# Minibinder design against a Chloroflexota SCP2 domain

The target is an SCP2 domain-containing protein from Chloroflexota, and the sequence used may be just one domain of it. The binding site is largely helical, mixing hydrophobic side chains with lysines and asparagines.

Target sequence: MKFEYYSREWCEEAQKRLNGDPDHLVAARNLIGTFCFRLYDCPDGTDRIAYWKFDKGKCLNVSWEARPAPWKEIRELPFDKEATIGRTSAPFDMFLALNKGEIGILELLRDPKYKIEGSKVEAMKQMKGLNSWNRVCMGIPIEE

Starting binder sequence: NEEGKTAEELMEDLFDYVEENLDDDDDEEEYEKVKKLMKKVAKAILKEAKKKGKKPSFEEELVLFIYYDYF

This is the structural model for those sequences.
């Protein structure tokens, strides 16, 4: 079964795979807290926002919402460091390119259209978990 | 002995150090030790990528970003 990238169904499949992958649960044992993704200008004309709540790598909840772009409320939403450990934001196409392996994470991180918010300490603690999360997501078959 | 270690081996040393020593109440001394380790790892990553013509891995690229763009 193939999924539309970052559809609600894709996010639910990712949660299922994360929670059922023992290598992920070991690698991501330091992944604790809520991470926010904002994807701009999706192919259906929407912006999307998702919140991923982790407890030691286990995804306890993923929320997903989409509205017609530009969804001004989420684009202007201040970073809430009390509610989330990090937030990443970029055009949909950039996240898709990373997921397909067409660009690396360094190329993404250095692009001015990409934004990451959160602490350096948390980023250092969570490198293995972020890699593991990315690996699991890259394994989900997606529709072109 | 560090001169004989690959980037991959240095990455594992970094991950082990961070896991064992870095926590929510980290002091400036531990932060500087991690920064020094990341510098060594980052330089090894770049040297091997240039020498072997290989793209760095996801984790290697995160280390490069954190060291060069955050520090």
């Amino acid at each position: 079964m193939k999924f539309e990238y970052y559809s609600r169904e894709w996010c639910e499949e990712a949660q299922k795979r994360l929670n059922g992958d023992p290598d992920h649960l070991v690698a991501a044992r330091n992944l604790i807290g809520t991470f926010c993704f904002r994807l701009y200008d999706c192919p259906d004309g929407t912006d999307r926002i998702a919140y991923w709540k982790f407890d030691k790598g286990k995804c306890l909840n993923v929320s997903w919402e989409a509205r017609p772009a530009p969804w001004k409320e989420i684009r202007e939403l201040p970073f809430d460091k009390e509610a989330t450990i990090g937030r990443t934001s970029a055009p949909f196409d950039m996240f898709l390119a990373l997921n397909k392996g067409e660009i690396g994470i360094l190329e993404l991180l250095r692009d001015p259209k990409y934004k990451i918010e959160g602490s350096k300490v948390e980023a250092m603690k969570q490198m293995k978990g972020l890699n593991s999360w990315n690996r699991v997501c890259m394994g989900i078959p997606i529709e072109e | 002995n560090e001169e004989g270690k690959t980037a991959e081996e240095l990455m594992e040393d970094l991950f082990d150090y961070v896991e064992e020593n870095l926590d929510d109440d980290d002091d400036e001394e531990e932060y500087e030790k991690v920064k020094k380790l990341m510098k060594k790892v980052a330089k090894a990553i770049l040297k091997e990528a240039k020498k072997k013509g290989k793209k760095p891995s996801f984790e290697e690229e995160l280390v490069l970003f954190i060291y060069y763009d955050y520090f």

The three-helix binder initially contacts target residues including Ile105, Leu106, Leu109, Met124, Lys125, Met127, Lys128 and Asn131. Each variant mutates the template, meaning the best binder so far, and is compared with it. All structures and binding effects are computed estimates that await experimental confirmation.

Variant 1. In predicted binding, changing leucine 22 to arginine, glutamate 59 to glutamine and valine 63 to isoleucine is a step backward. Loop residue 22 trades packing against the target's Val121 and Met124 for hydrogen bonds to its Asn30 and Lys125, possibly a poor exchange. In helix 3, Gln59 loses a hydrogen bond to the target's Asn131, while Ile63 stays against its Met127.

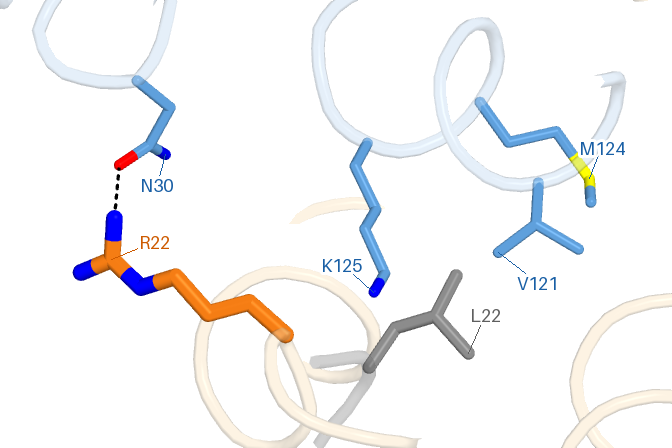
Leucine 22 to arginine, with the old side chain gray, the new one orange, and target residues Asn30, Val121, Met124 and Lys125 blue. Only one of the repeated predictions is pictured each time, with dashes for its possible hydrogen bonds; the discussion ignores those that don't recur across predictions.

Variant 2. With aspartate 23 to histidine and glutamate 61 to arginine in place, modelled binding is weaker. His23 only grazes the target. Arg61 gives up hydrogen bonds to the backbone of the target's Ile105 and Leu106 and lies against its Leu98 and Leu108. The binder shifts, suggesting that the lost bonds help position it.

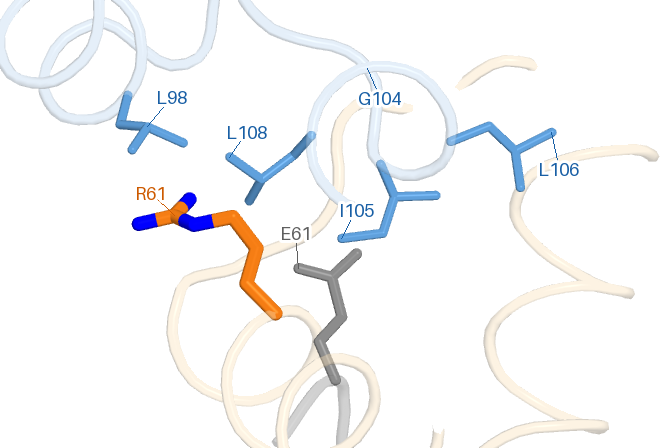
Glutamate 61 to arginine, with target residues Leu98, Ile105, Leu106 and Leu108.

Variant 3. Predicted binding improves with methionine 38 to phenylalanine and glutamate 59 to glutamine, making this the template. From helix 2, Phe38 reaches the target's Met127 as well as Met124, and aromatic rings generally pack well with methionine. Gln59 rests against the target's Asn131 without the former hydrogen bond. Neither mutation's contribution is isolated.

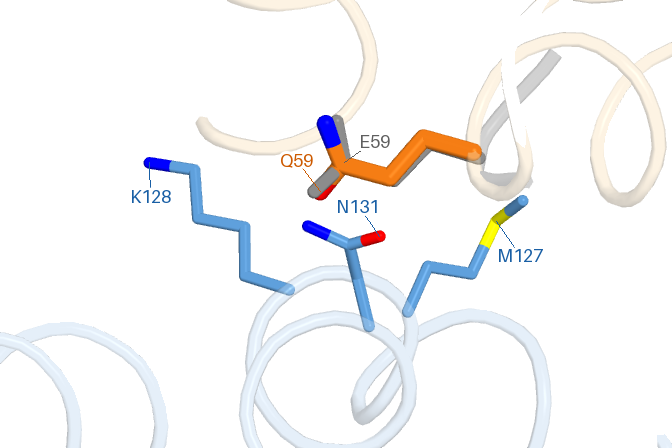
Glutamate 59 to glutamine, with target residues Met127, Lys128 and Asn131.

Variant 4. Changing valine 18 to isoleucine, glutamate 19 to asparagine and glutamate 61 to glutamine is neither a gain nor a loss in computed binding. In helix 1, Ile18 keeps valine's contacts, while Asn19 retains a hydrogen bond to the target's Asn30 but loses the salt bridge to its Arg29. Gln61 preserves glutamate's bonds to the target backbone, so these apparently need no charge.

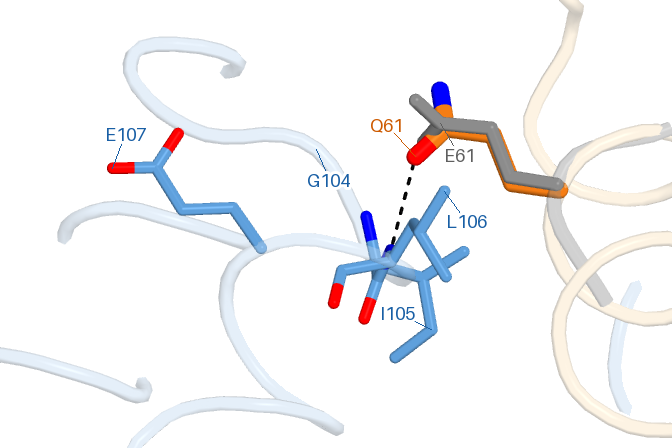
Glutamate 61 to glutamine, with target residues Gly104, Ile105 and Leu106.

Variant 5. With phenylalanine 65 to leucine and aspartate 69 to lysine, expected binding is about the same. Leu65 keeps the target's Leu109 and exchanges its Leu106 for Ile105 and Ile116. Lys69 also meets Ile116, abandoning aspartate's salt bridge to the target's Arg110. New packing may offset these losses.

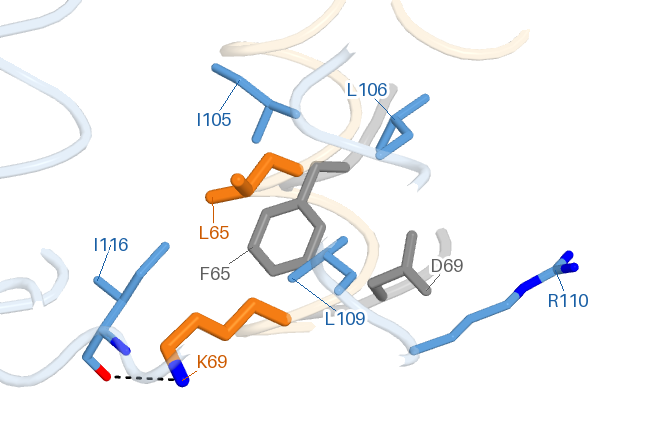
Phenylalanine 65 to leucine and aspartate 69 to lysine, with target residues Ile105, Leu106, Leu109, Arg110 and Ile116.

Variant 6. Modelled binding worsens with phenylalanine 15 to tyrosine and aspartate 23 to glutamine. Tyr15 still lies against the target's Met127 and Lys128, and Gln23 adds a backbone hydrogen bond to its Lys125. The binder's Asp16 loses its salt bridge to Lys128, but the contacts offer no clear explanation.

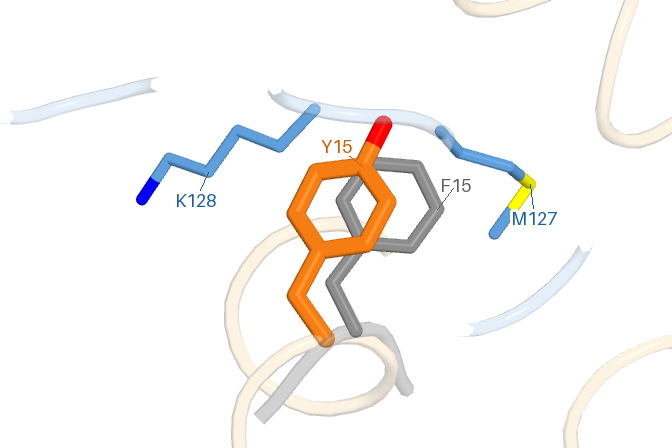
Phenylalanine 15 to tyrosine, with target residues Met127 and Lys128.

Variant 7. In predicted binding, combining glutamate 61 to glutamine with aspartate 69 to lysine is an improvement, and this becomes the template. Gln61 keeps the hydrogen bond to the target's Ile105 backbone. Lys69 loses the bridge to its Arg110 and makes little contact, while the binder's Phe65 newly reaches the target's Ile105 and Tyr114. Both mutations appeared in neutral variants, so the gain may depend on their combination and this repacking.

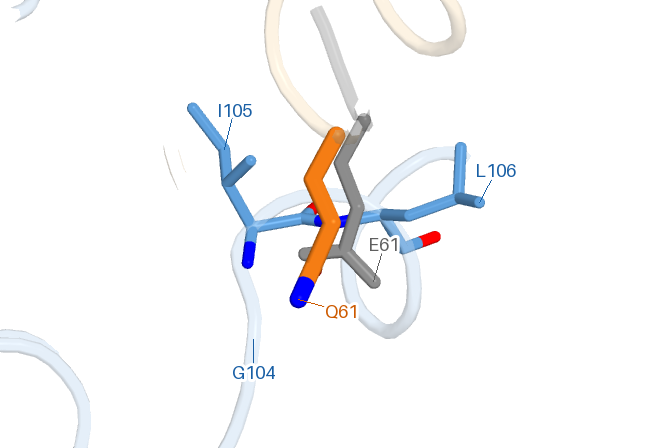
Glutamate 61 to glutamine, with target residues Gly104, Ile105 and Leu106.

Variant 8. With valine 18 to isoleucine, glutamate 19 to isoleucine and tyrosine 31 to methionine, computed binding is stronger, and all three carry forward. Ile18 fits against the target's Met124 and Lys125, which valine only brushes in the preceding template. Ile19 replaces polar bonds to the target's Arg29 and Asn30 with packing on Asn30 and Lys125. Met31 contacts the target's Lys120 instead of Val121. Covering the hydrocarbon stems of these lysines plausibly helps.

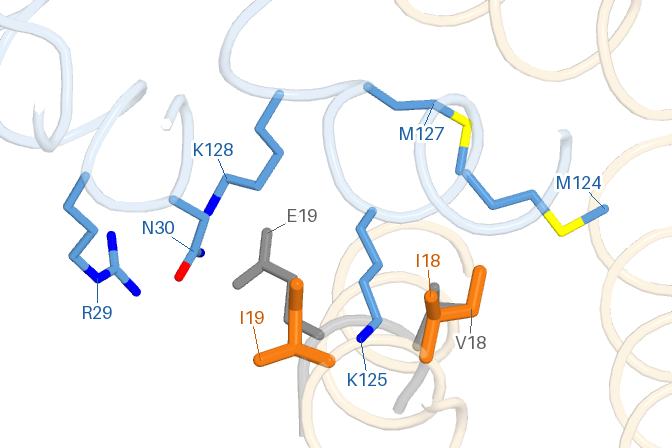
Glutamate 19 to isoleucine and valine 18 to isoleucine, with target residues Arg29, Asn30, Met124 and Lys125.

Variant 9. Predicted binding holds with glutamate 8 to alanine and leucine 64 to isoleucine. Position 8 has no lasting target contact either way, and Ile64 keeps leucine's hydrophobic contact with the target's Leu106.

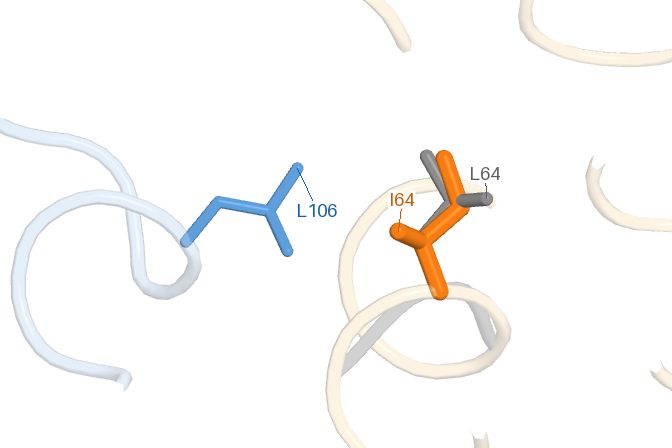
Leucine 64 to isoleucine, with target residue Leu106.

Variant 10. Changing aspartate 23 to threonine, valine 41 to alanine and leucine 64 to isoleucine brings neither gain nor loss in modelled binding. Thr23 remains peripheral, position 41 makes no persistent target contact, and Ile64 again meets the target's Leu106.

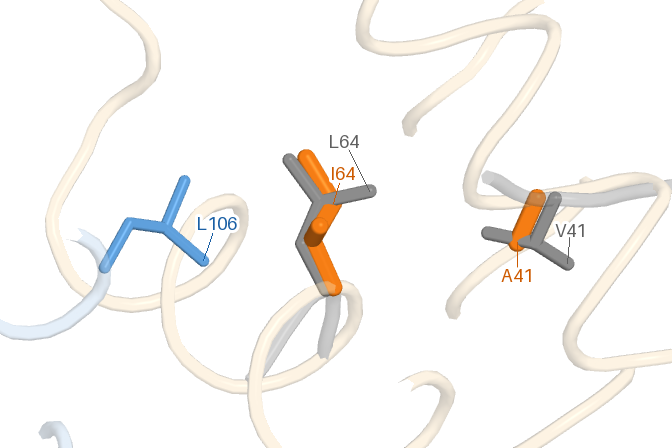
Leucine 64 to isoleucine and valine 41 to alanine, with target residue Leu106.

Variant 11. With glutamate 12 to lysine and phenylalanine 65 to isoleucine, expected binding is far weaker. Lys12 breaks the salt bridge to the target's Lys128, replacing the acid with a like charge. Ile65 retains the target's Ile105 and Ile116 but loses Leu106, Leu109 and Tyr114. Since leucine at 65 is tolerated in variant 5, the charge reversal or isoleucine's branched shape may matter more than losing the ring.

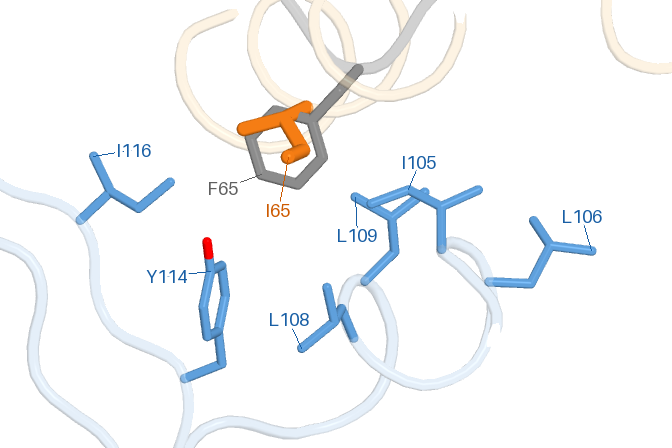
Phenylalanine 65 to isoleucine, with target residues Ile105, Leu106, Leu109, Tyr114 and Ile116.

Variant 12. Computed binding holds with isoleucine 18 to valine, aspartate 26 to tyrosine and leucine 64 to valine. Both valines keep their predecessors' contacts, and Tyr26 adds one from the loop to the target's Val121. This suggests that Ile18 is not essential to the gain in variant 8.

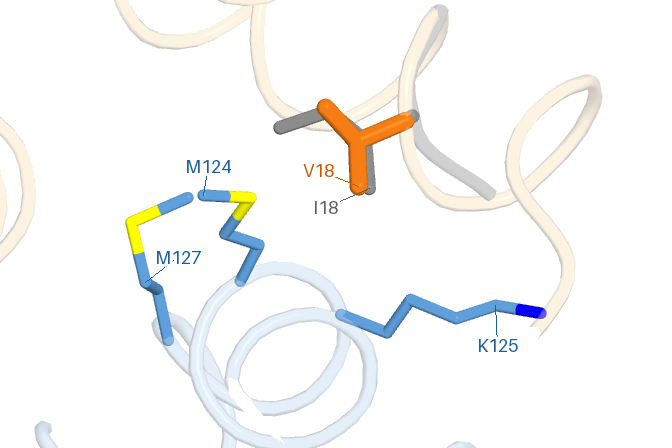
Isoleucine 18 to valine, with target residues Met124, Lys125 and Met127.

Variant 13. In predicted binding, lysine 52 to glutamate with leucine 64 to isoleucine is level with the template. The charge reversal in helix 2 involves no stable target contact, and Ile64 still touches the target's Leu106.

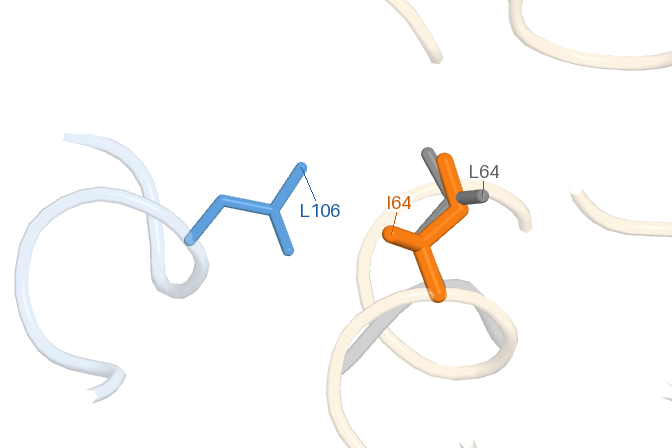
Leucine 64 to isoleucine, with target residue Leu106.

Variant 14. With methionine 31 to glutamine and leucine 62 to glutamine, modelled binding is weaker. Gln31 nearly loses contact with the target's Lys120. Gln62 stays against its Met127, hydrogen-bonds to that residue's backbone and reaches Ile105 and Asn131. The added contacts may not repay the cost of burying a polar amide.

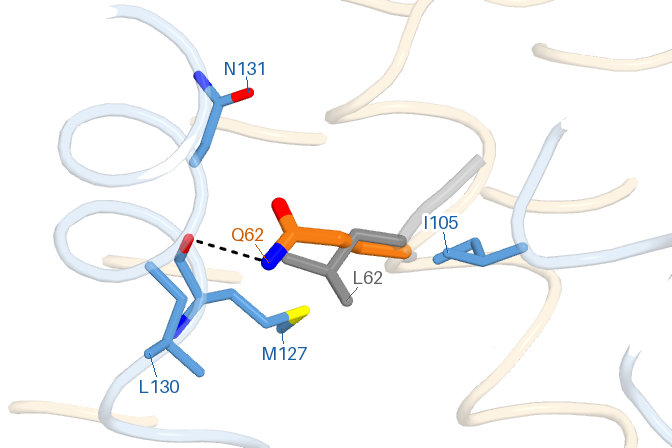
Leucine 62 to glutamine, with target residues Ile105, Met127 and Asn131.

Variant 15. Expected binding worsens with valine 63 to isoleucine and tyrosine 70 to arginine. Ile63 presses closer to the target's Met127, while the binder's Leu62 loses that contact. Arg70 gains hydrogen bonds to the target's Gly118 and Lys120 but loses tyrosine's packing on Met124. As in variant 1, polar bonds may be a poor substitute for covering this methionine, though both variants also share Ile63.

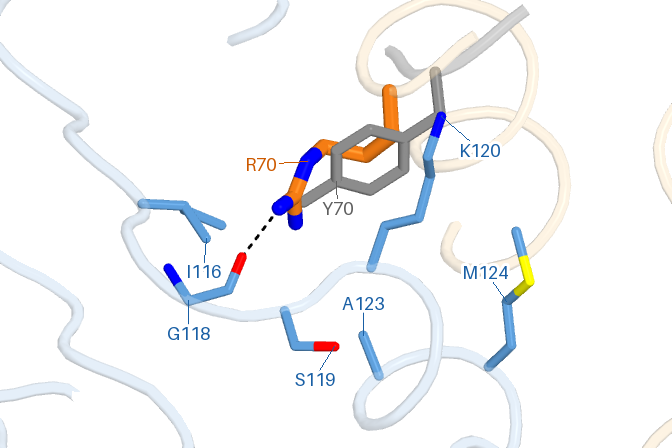
Tyrosine 70 to arginine, with target residues Gly118, Lys120 and Met124.

Variant 16. Changing leucine 62 to tyrosine and phenylalanine 65 to tryptophan is a step backward in predicted binding. Tyr62 extends beyond the target's Met127 to Ile105 and Leu130, while Trp65 keeps phenylalanine's contacts except the target's Tyr114. Two larger rings may crowd this patch.

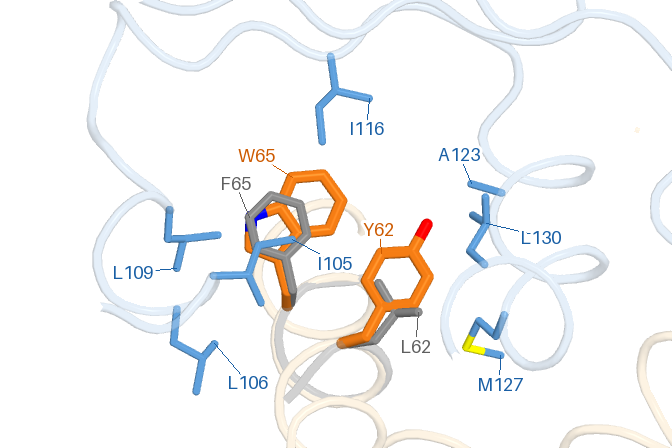
Phenylalanine 65 to tryptophan and leucine 62 to tyrosine, with target residues Ile105, Leu106, Leu109, Met127 and Leu130.

The best design overall is variant 8, which accumulates the mutations of variants 3, 7 and 8. It is predicted to bind far better than the starting binder, with a confidently modelled interface.

Final binder sequence: NEEGKTAEELMEDLFDYIIENLDDDDDEEEMEKVKKLFKKVAKAILKEAKKKGKKPSFQEQLVLFIYYKYF

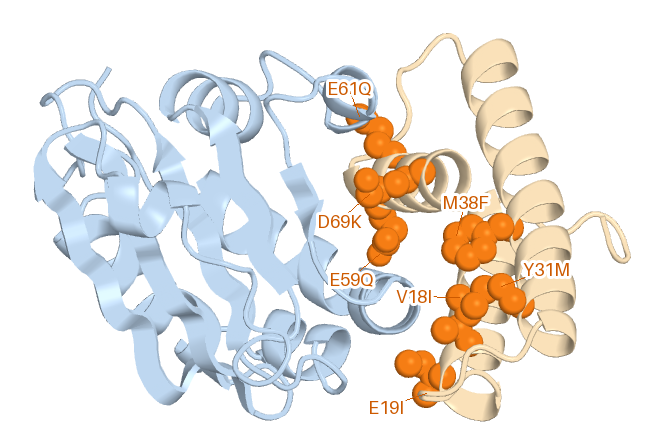
The final complex, with the target pale blue, the binder pale orange, and side chains differing from the start as orange spheres.

The predictions favor hydrophobic coverage of two target patches. The target's Met124 and Met127 are covered by the binder's Phe15, Ile18, Phe38, Leu62, Ile66, Tyr70 and Phe71. The patch of Ile105, Leu106, Leu109, Tyr114 and Ile116 takes the binder's Phe65, flanked by Tyr68 and an aliphatic residue at 64, where leucine, isoleucine and valine all serve.

Around these patches, the models favor nonpolar binder residues at 19, 22 and 31 against the target's Lys125, Val121 and Lys120, respectively. They also favor an acid at 12 facing the target's Lys128, and glutamines at 59 and 61 by its Asn131 and Ile105 backbone.

Although mutations made together share the blame, the predictions advise most strongly against pairing Lys12 with Ile65. They also disfavor arginine at 22, 61 or 70, polar or larger side chains at 62, isoleucine at 63 and tryptophan at 65. Extra hydrogen bonds gained at the expense of hydrophobic packing bring no predicted advantage in these cases.